# Redesigning a minibinder for a phosphatase strand edge

An exposed strand edge poses a mixed chemical problem. Its backbone offers hydrogen bonds in fixed directions, while the surrounding side chains range from hydrophobic to charged, and a binder has to accommodate them all in one pose. Here the edge belongs to validoxylamine A 7'-phosphate phosphatase from Streptomyces hygroscopicus subsp. limoneus, and the partner is a 69-residue minibinder. All structures and binding effects described here are computed predictions, not experimental findings.

Target sequence: MYKVALFDLDGTLINSEHKNREAWARLFRRHGVPYDDSVLRSFTGRPAKEAMADHVASFAGHSVDELCAEVAAYAALPDMPAAVTVDGAMELLHQLQQMRVPLGVVTSGPRDYAESALTTLGALQLLDVLITADDVSRGKPDPEGYSTACSALNVEPSQAIVFEDAPAGILAAKRAGIFCVGLTTTHDAEALAEADVLLKDLTEVRWPHIGPS

Starting binder: MRLRVTVPYPYRPDGEIRTVRFYKNEGRSDAETREMVRRFMARHGASPSDVTVESDDPALAEDFRRRLG

Co-folded model of the target and the binder:
Amino acid sequence: MYKVALFDLDGTLINSEHKNREAWARLFRRHGVPYDDSVLRSFTGRPAKEAMADHVASFAGHSVDELCAEVAAYAALPDMPAAVTVDGAMELLHQLQQMRVPLGVVTSGPRDYAESALTTLGALQLLDVLITADDVSRGKPDPEGYSTACSALNVEPSQAIVFEDAPAGILAAKRAGIFCVGLTTTHDAEALAEADVLLKDLTEVRWPHIGPS
Amino acid sequence: MRLRVTVPYPYRPDGEIRTVRFYKNEGRSDAETREMVRRFMARHGASPSDVTVESDDPALAEDFRRRLG
Repeated sequence: MYKVALFDLDGTLINSEHKNREAWARLFRRHGVPYDDSVLRSFTGRPAKEAMADHVASFAGHSVDELCAEVAAYAALPDMPAAVTVDGAMELLHQLQQMRVPLGVVTSGPRDYAESALTTLGALQLLDVLITADDVSRGKPDPEGYSTACSALNVEPSQAIVFEDAPAGILAAKRAGIFCVGLTTTHDAEALAEADVLLKDLTEVRWPHIGPS
Repeated sequence: MRLRVTVPYPYRPDGEIRTVRFYKNEGRSDAETREMVRRFMARHGASPSDVTVESDDPALAEDFRRRLG
């Protein structure tokens, strides 16, 4: 059966959607660019630079890199809404750690953000390995991050399971040869069709048998 | 922070240096964490001399690093 559990961070262990949405809204407002909920939701579950590229023409000659750096600065401001755990996340991490299942996190986020978020939630001391955007050459949907996590935990991809909430992360896990549980915390089921199993959130995980009770 | 182990290694496809960070899972002994690190280093040709070990307890970090080899 599976020997190792690997988790994405945003949308999987933490719900940072409210903060991220406000940070993007602030970017659009600061630049006088009209937006609605549909525009803000277009950034959900995608790499920030990829999503920003779809809108950059509206930003009067600013580059994608500049705008993404600006929104990251907004997201760090103390008046942003706090991120919270995804339902079931901390309970599952504690359960797996008590069962001595090796745990890793693979995130598209930068190292300082990921360590800070995991520390604040009390999750960092439950993990064995963390792979961030700073640790790979190619981000999701490239399998590099998940493959590296398997190597660090000394398992074959067939012995690991991934929990993910976004299409790019699911593709990364599948391309690494790993069984992938998709969580409909951020995207609907159609967007997550490449996952091996779909669950609402982490409360539905029944280790070692994945799925609803 | 009890223990953070940063392991530089040559990434096989391009030979460029990558890193992996291991953390002390509170349900594991230091020896168990060290064995995870050691297996990774052996698999990827990483050198113990390049590993960084950080801890709230400097003596723990020094001992952990020394025992890596």

In the starting model, the binder's second strand pairs with the target backbone, R21 with target L130 and Y23 with target D128. The following loop lies against target Q97, R100 and Q125, and the binder's first helix reaches target S151, A152 and N154. Each step modifies the running best, initially this design.

## Step 1: R18→L/Y23→W

Binding-wise, the R18→L/Y23→W variant is predicted to be impaired, and the starting design stays. Both positions lie on the second strand. R18 hydrogen-bonds to target S137 and forms a salt bridge with target E144, whereas leucine only rests against target V136. Tryptophan preserves the packing and backbone pairing of Y23 but lacks its hydrogen bond to target E115. The binder's loop also loses hydrogen bonds to target Q125 and D128. Lost polar contacts plausibly explain the decline, though neither replacement can be singled out.

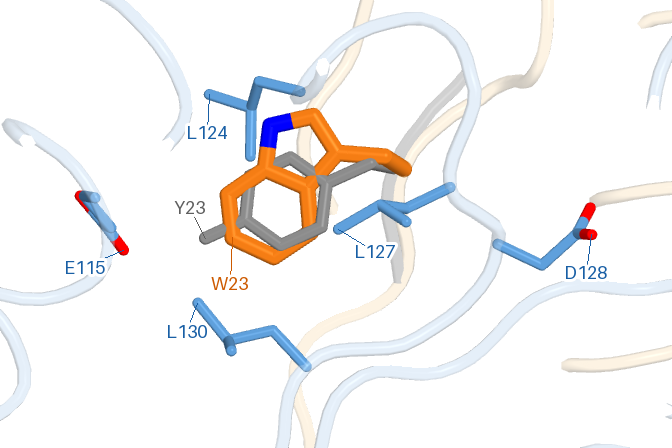
Y23→W among target E115, L124, L127, D128 and L130, with the old side chain gray, the new one orange and target residues blue. In every panel, a dashed line is a polar contact in that particular model; the text follows the consensus of the predictions, so the two can differ.

## Step 2: R21→Y/F22→L

For the R21→Y/F22→L variant, predicted affinity declines sharply, so the pair is dropped. In mid-strand, Y21 hydrogen-bonds to target R111 but gives up arginine's salt bridge to target E115 and the backbone bond to target L130. L22 touches target V129, where phenylalanine reached target A152. Neighboring T19 and V20 also lose their contacts, which suggests that disturbed strand pairing is the main cost.

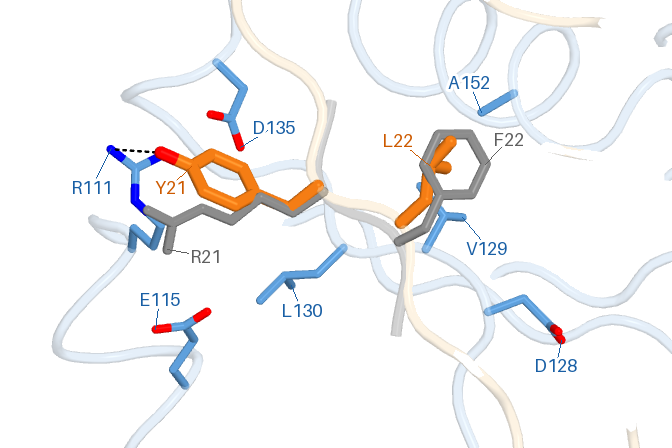
R21→Y/F22→L with target R111, E115, V129, L130, D135 and A152.

## Step 3: N25→S

On this prediction, N25→S would make binding slightly stronger, and it enters the running best. The loop asparagine hydrogen-bonds to target Q97, D128 and the L126 backbone. Serine keeps the bond to target D128 and sits against target L126 and L127, while the backbone of binder E26 picks up target Q97. A shorter side chain may let the loop settle a little more comfortably.

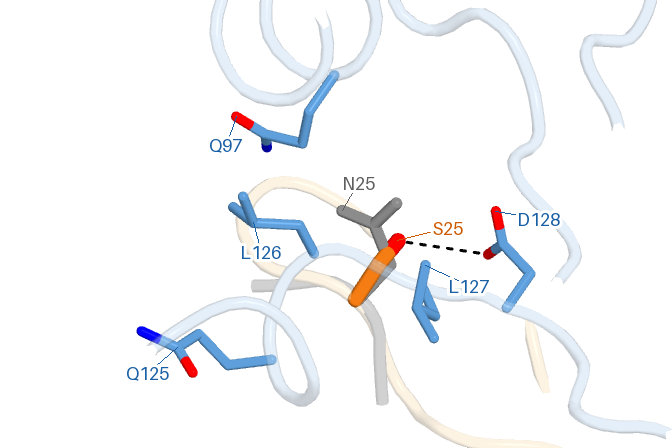
N25→S beside target Q97, Q125, L126, L127 and D128.

## Step 4: S25→N/P48→L

Here S25→N/P48→L keeps modelled binding steady and is not carried forward. Asparagine recovers its earlier hydrogen bonds and adds backbone pairing with target L127. Binder position 48, in another loop, makes no lasting target contact as either residue. Since the reversal has no clear cost in this pair, any preference for serine appears marginal.

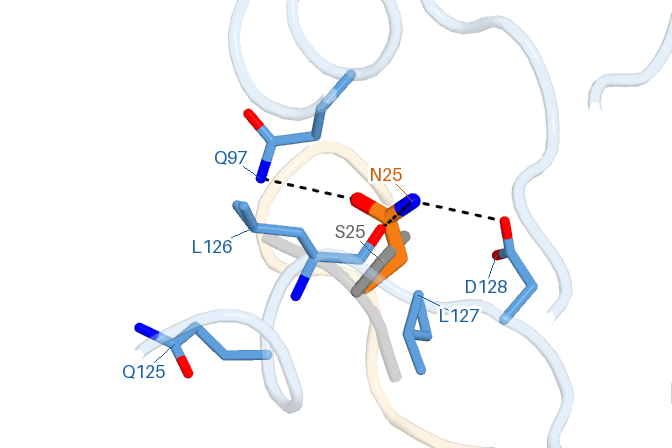
S25→N beside target Q97, Q125, L126, L127 and D128.

## Step 5: V20→I/E26→P

The complex with the binder bearing V20→I/E26→P is predicted to be far looser than with the running best, which stands. On the strand, I20 keeps valine's contact with target I131 and adds target V129. In the loop, P26 lies against target Q97 and L126 but loses glutamate's packing and backbone hydrogen bond with target Q125. Proline has no amide hydrogen to donate and restricts backbone shape, making it the likelier cause, although it is not tested alone.

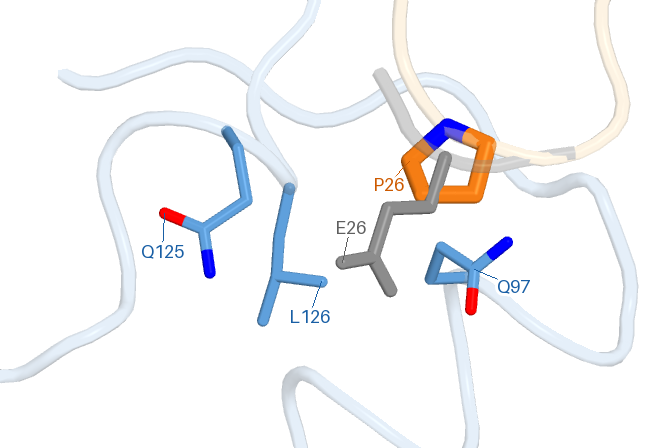
E26→P near target Q97, Q125 and L126.

## Step 6: G27→A/T52→V

G27→A/T52→V is a predicted gain for binding, and both replacements are kept. A27 retains glycine's backbone hydrogen bond to target R100 and adds packing against target Q97. Nearby, R28 gains contacts with target P102 and the R100 backbone, while S25 trades its previous contacts for a bond to the target L126 backbone. Alanine's methyl group may both fill space and steady the loop. Position 52, on the binder's third strand, has no persistent target contact before or after, but valine suits strands and could contribute indirectly.

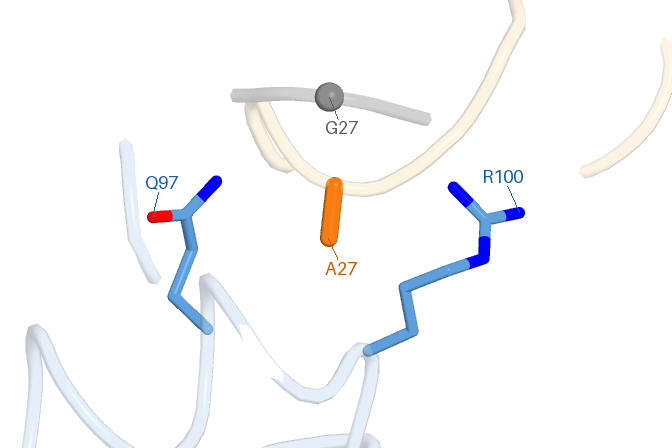
G27→A beside target Q97 and R100.

## Step 7: E32→A

In terms of predicted binding, the E32→A variant is essentially unchanged, and E32 stays. Alanine removes the salt bridge from the binder's first helix to target R100, and the bridge between binder R18 and target E144 also disappears. Such charge pairs may earn little more than the cost of displacing their water.

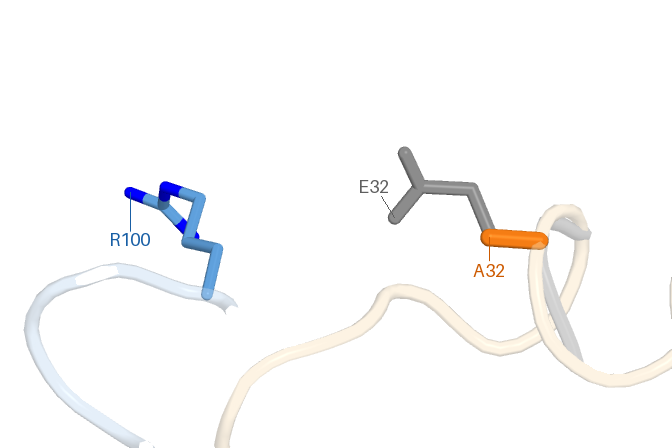
E32→A opposite target R100.

## Step 8: R2→P/R43→K

For the R2→P/R43→K variant, computed affinity improves slightly, making it the running best. At the binder's N-terminus, R2 has no stable target contact, whereas P2 settles against target L124, as does M1. On the helix, K43 loses arginine's hydrogen bond to target N154 and only grazes target S151. Binder R4 also loses its salt bridge to target E115. Covering the hydrophobic leucine may outweigh these losses, but the two replacements are not separated.

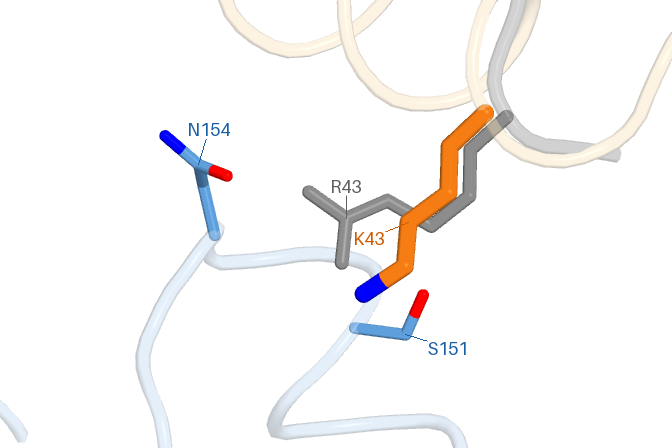
R43→K near target S151 and N154.

## Step 9: K43→T

By this prediction, K43→T would leave binding no different, so lysine remains. Threonine, like lysine, only brushes target S151. This helix position seems too peripheral for the difference in length and charge to matter.

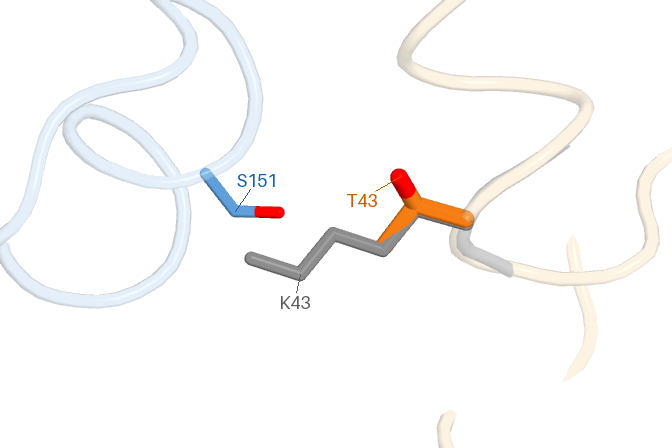
K43→T near target S151.

## Step 10: Y23→L/K24→W

Here Y23→L/K24→W greatly lowers predicted binding and is discarded. At the strand's end, Y23 hydrogen-bonds to target R111 and E115 and lies across target E115, L124, D128, V129 and L130. Leucine keeps the backbone pairing but makes neither side-chain bond, and its packing shrinks to target L124, L127 and D128. Binder M1 and P2 also leave target L124. Loop position 24 only skims target Q125 and L127 as either residue, so losing tyrosine's ring and hydroxyl is the more probable cause.

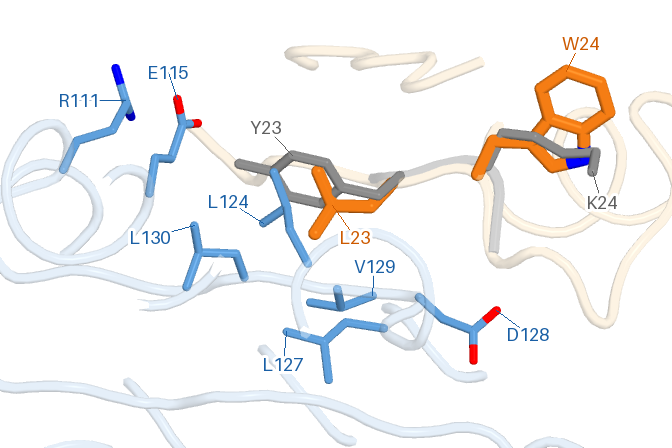
Y23→L/K24→W with target R111, E115, L124 and L127 through L130.

## Step 11: R21→H

The complex with the R21→H binder is expected to be about as tight as with the running best, which is retained. Histidine gives up the salt bridge to target E115, but it hydrogen-bonds to target R111 and D135 and avoids arginine's like-charge approach to target R111. These changes may offset each other. Unlike in step 2, the backbone bond to target L130 survives.

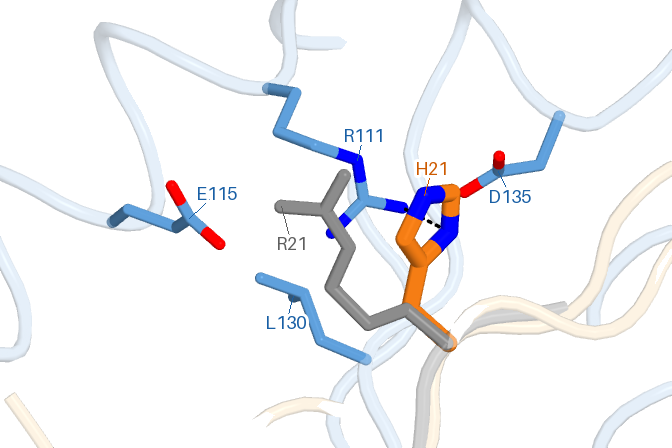
R21→H among target R111, E115, L130 and D135.

## Step 12: R18→H

R18→H is binding-neutral in the model and is not adopted. Histidine replaces the salt bridge to target E144 with a hydrogen bond and rests against target S137, whose hydrogen bond passes to binder D14. A polar partner for this patch may suffice without a full positive charge.

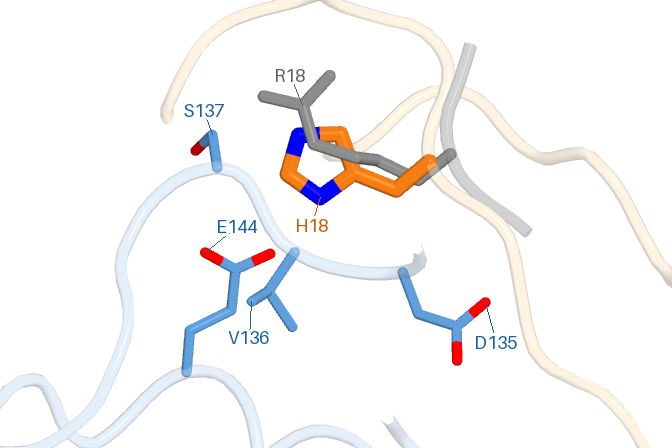
R18→H beside target D135, V136, S137 and E144.

## Step 13: T19→H

Binding-wise, the T19→H variant is predicted to be unchanged, and threonine stays. Its hydrogen bond from the strand to target D135 gives way to a glancing histidine contact, while binder M36 gains packing with target L153. That hydrogen bond appears dispensable.

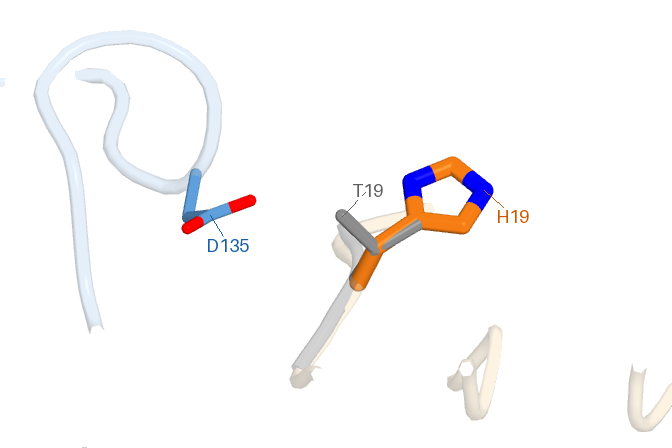
T19→H next to target D135.

## Step 14: R18→T/V20→Y

For the R18→T/V20→Y variant, predicted affinity falls steeply, and the pair is rejected. The model cannot place this binder reliably, so there are no new contacts to explain the result. In the running best, R18 reaches target S137 and E144, and V20 sits against target I131. Threonine could be too short or tyrosine too bulky, but both ideas are conjecture.

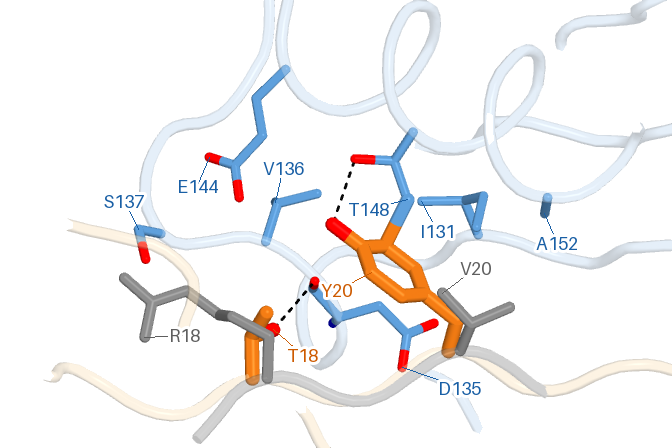
R18→T/V20→Y with target I131, S137, E144, T148 and A152.

## Step 15: R21→S/E26→H

On this prediction, R21→S/E26→H would make little difference to binding, and the running best stands. S21 loses the salt bridge to target E115, but it hydrogen-bonds to target R111 and stays paired with target L130. H26 preserves glutamate's packing and backbone bond with target Q125. Set against steps 2 and 5, this suggests that both positions tolerate new side chains when their backbone bonds survive.

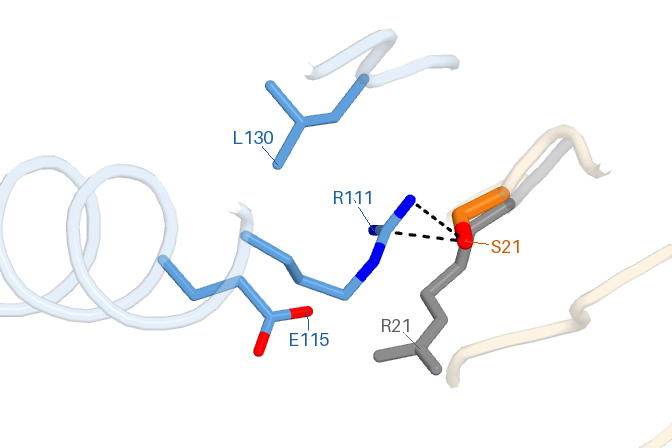
R21→S among target R111, E115 and L130.

## The final design

The overall best is the design from step 8, carrying R2→P/N25→S/G27→A/R43→K/T52→V. It is predicted to bind far better than the start, and its interface is modelled with confidence.

Final binder: MPLRVTVPYPYRPDGEIRTVRFYKSEARSDAETREMVRRFMAKHGASPSDVVVESDDPALAEDFRRRLG

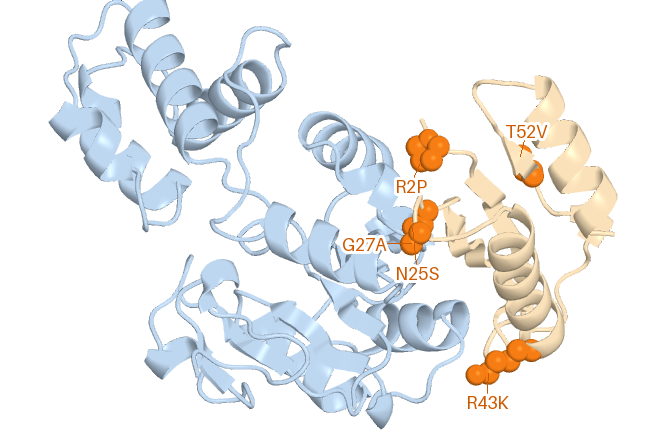
The whole final complex, with the target pale blue, the binder pale orange and side chains that differ from the start as orange spheres.

## What this target wants

The predictions favor a binder that keeps its backbone paired with the target: position 21 with target L130, 23 with target D128 and 26 with target Q125. Tyrosine is the preferred residue tried at binder position 23, combining broad packing with hydrogen bonds to target R111 and E115. Position 21 accepts arginine, histidine or serine, position 26 glutamate or histidine, and position 18 arginine or histidine facing target E144. Hydrophobic V20 and F22 are the safest choices against target I131 and A152, though neither is varied alone.

The predicted gains accompany compact residues around the strand: alanine at 27 against target Q97, proline at 2 against target L124 and, marginally, serine at 25. The first two share credit with their companion replacements. Binder positions 19, 32 and 43 look permissive.

The predictions disfavor the variants with proline at 26, leucine or tryptophan at 23, and the pairs R21→Y/F22→L and R18→T/V20→Y. All of these are double replacements, so blame on any single residue remains an inference.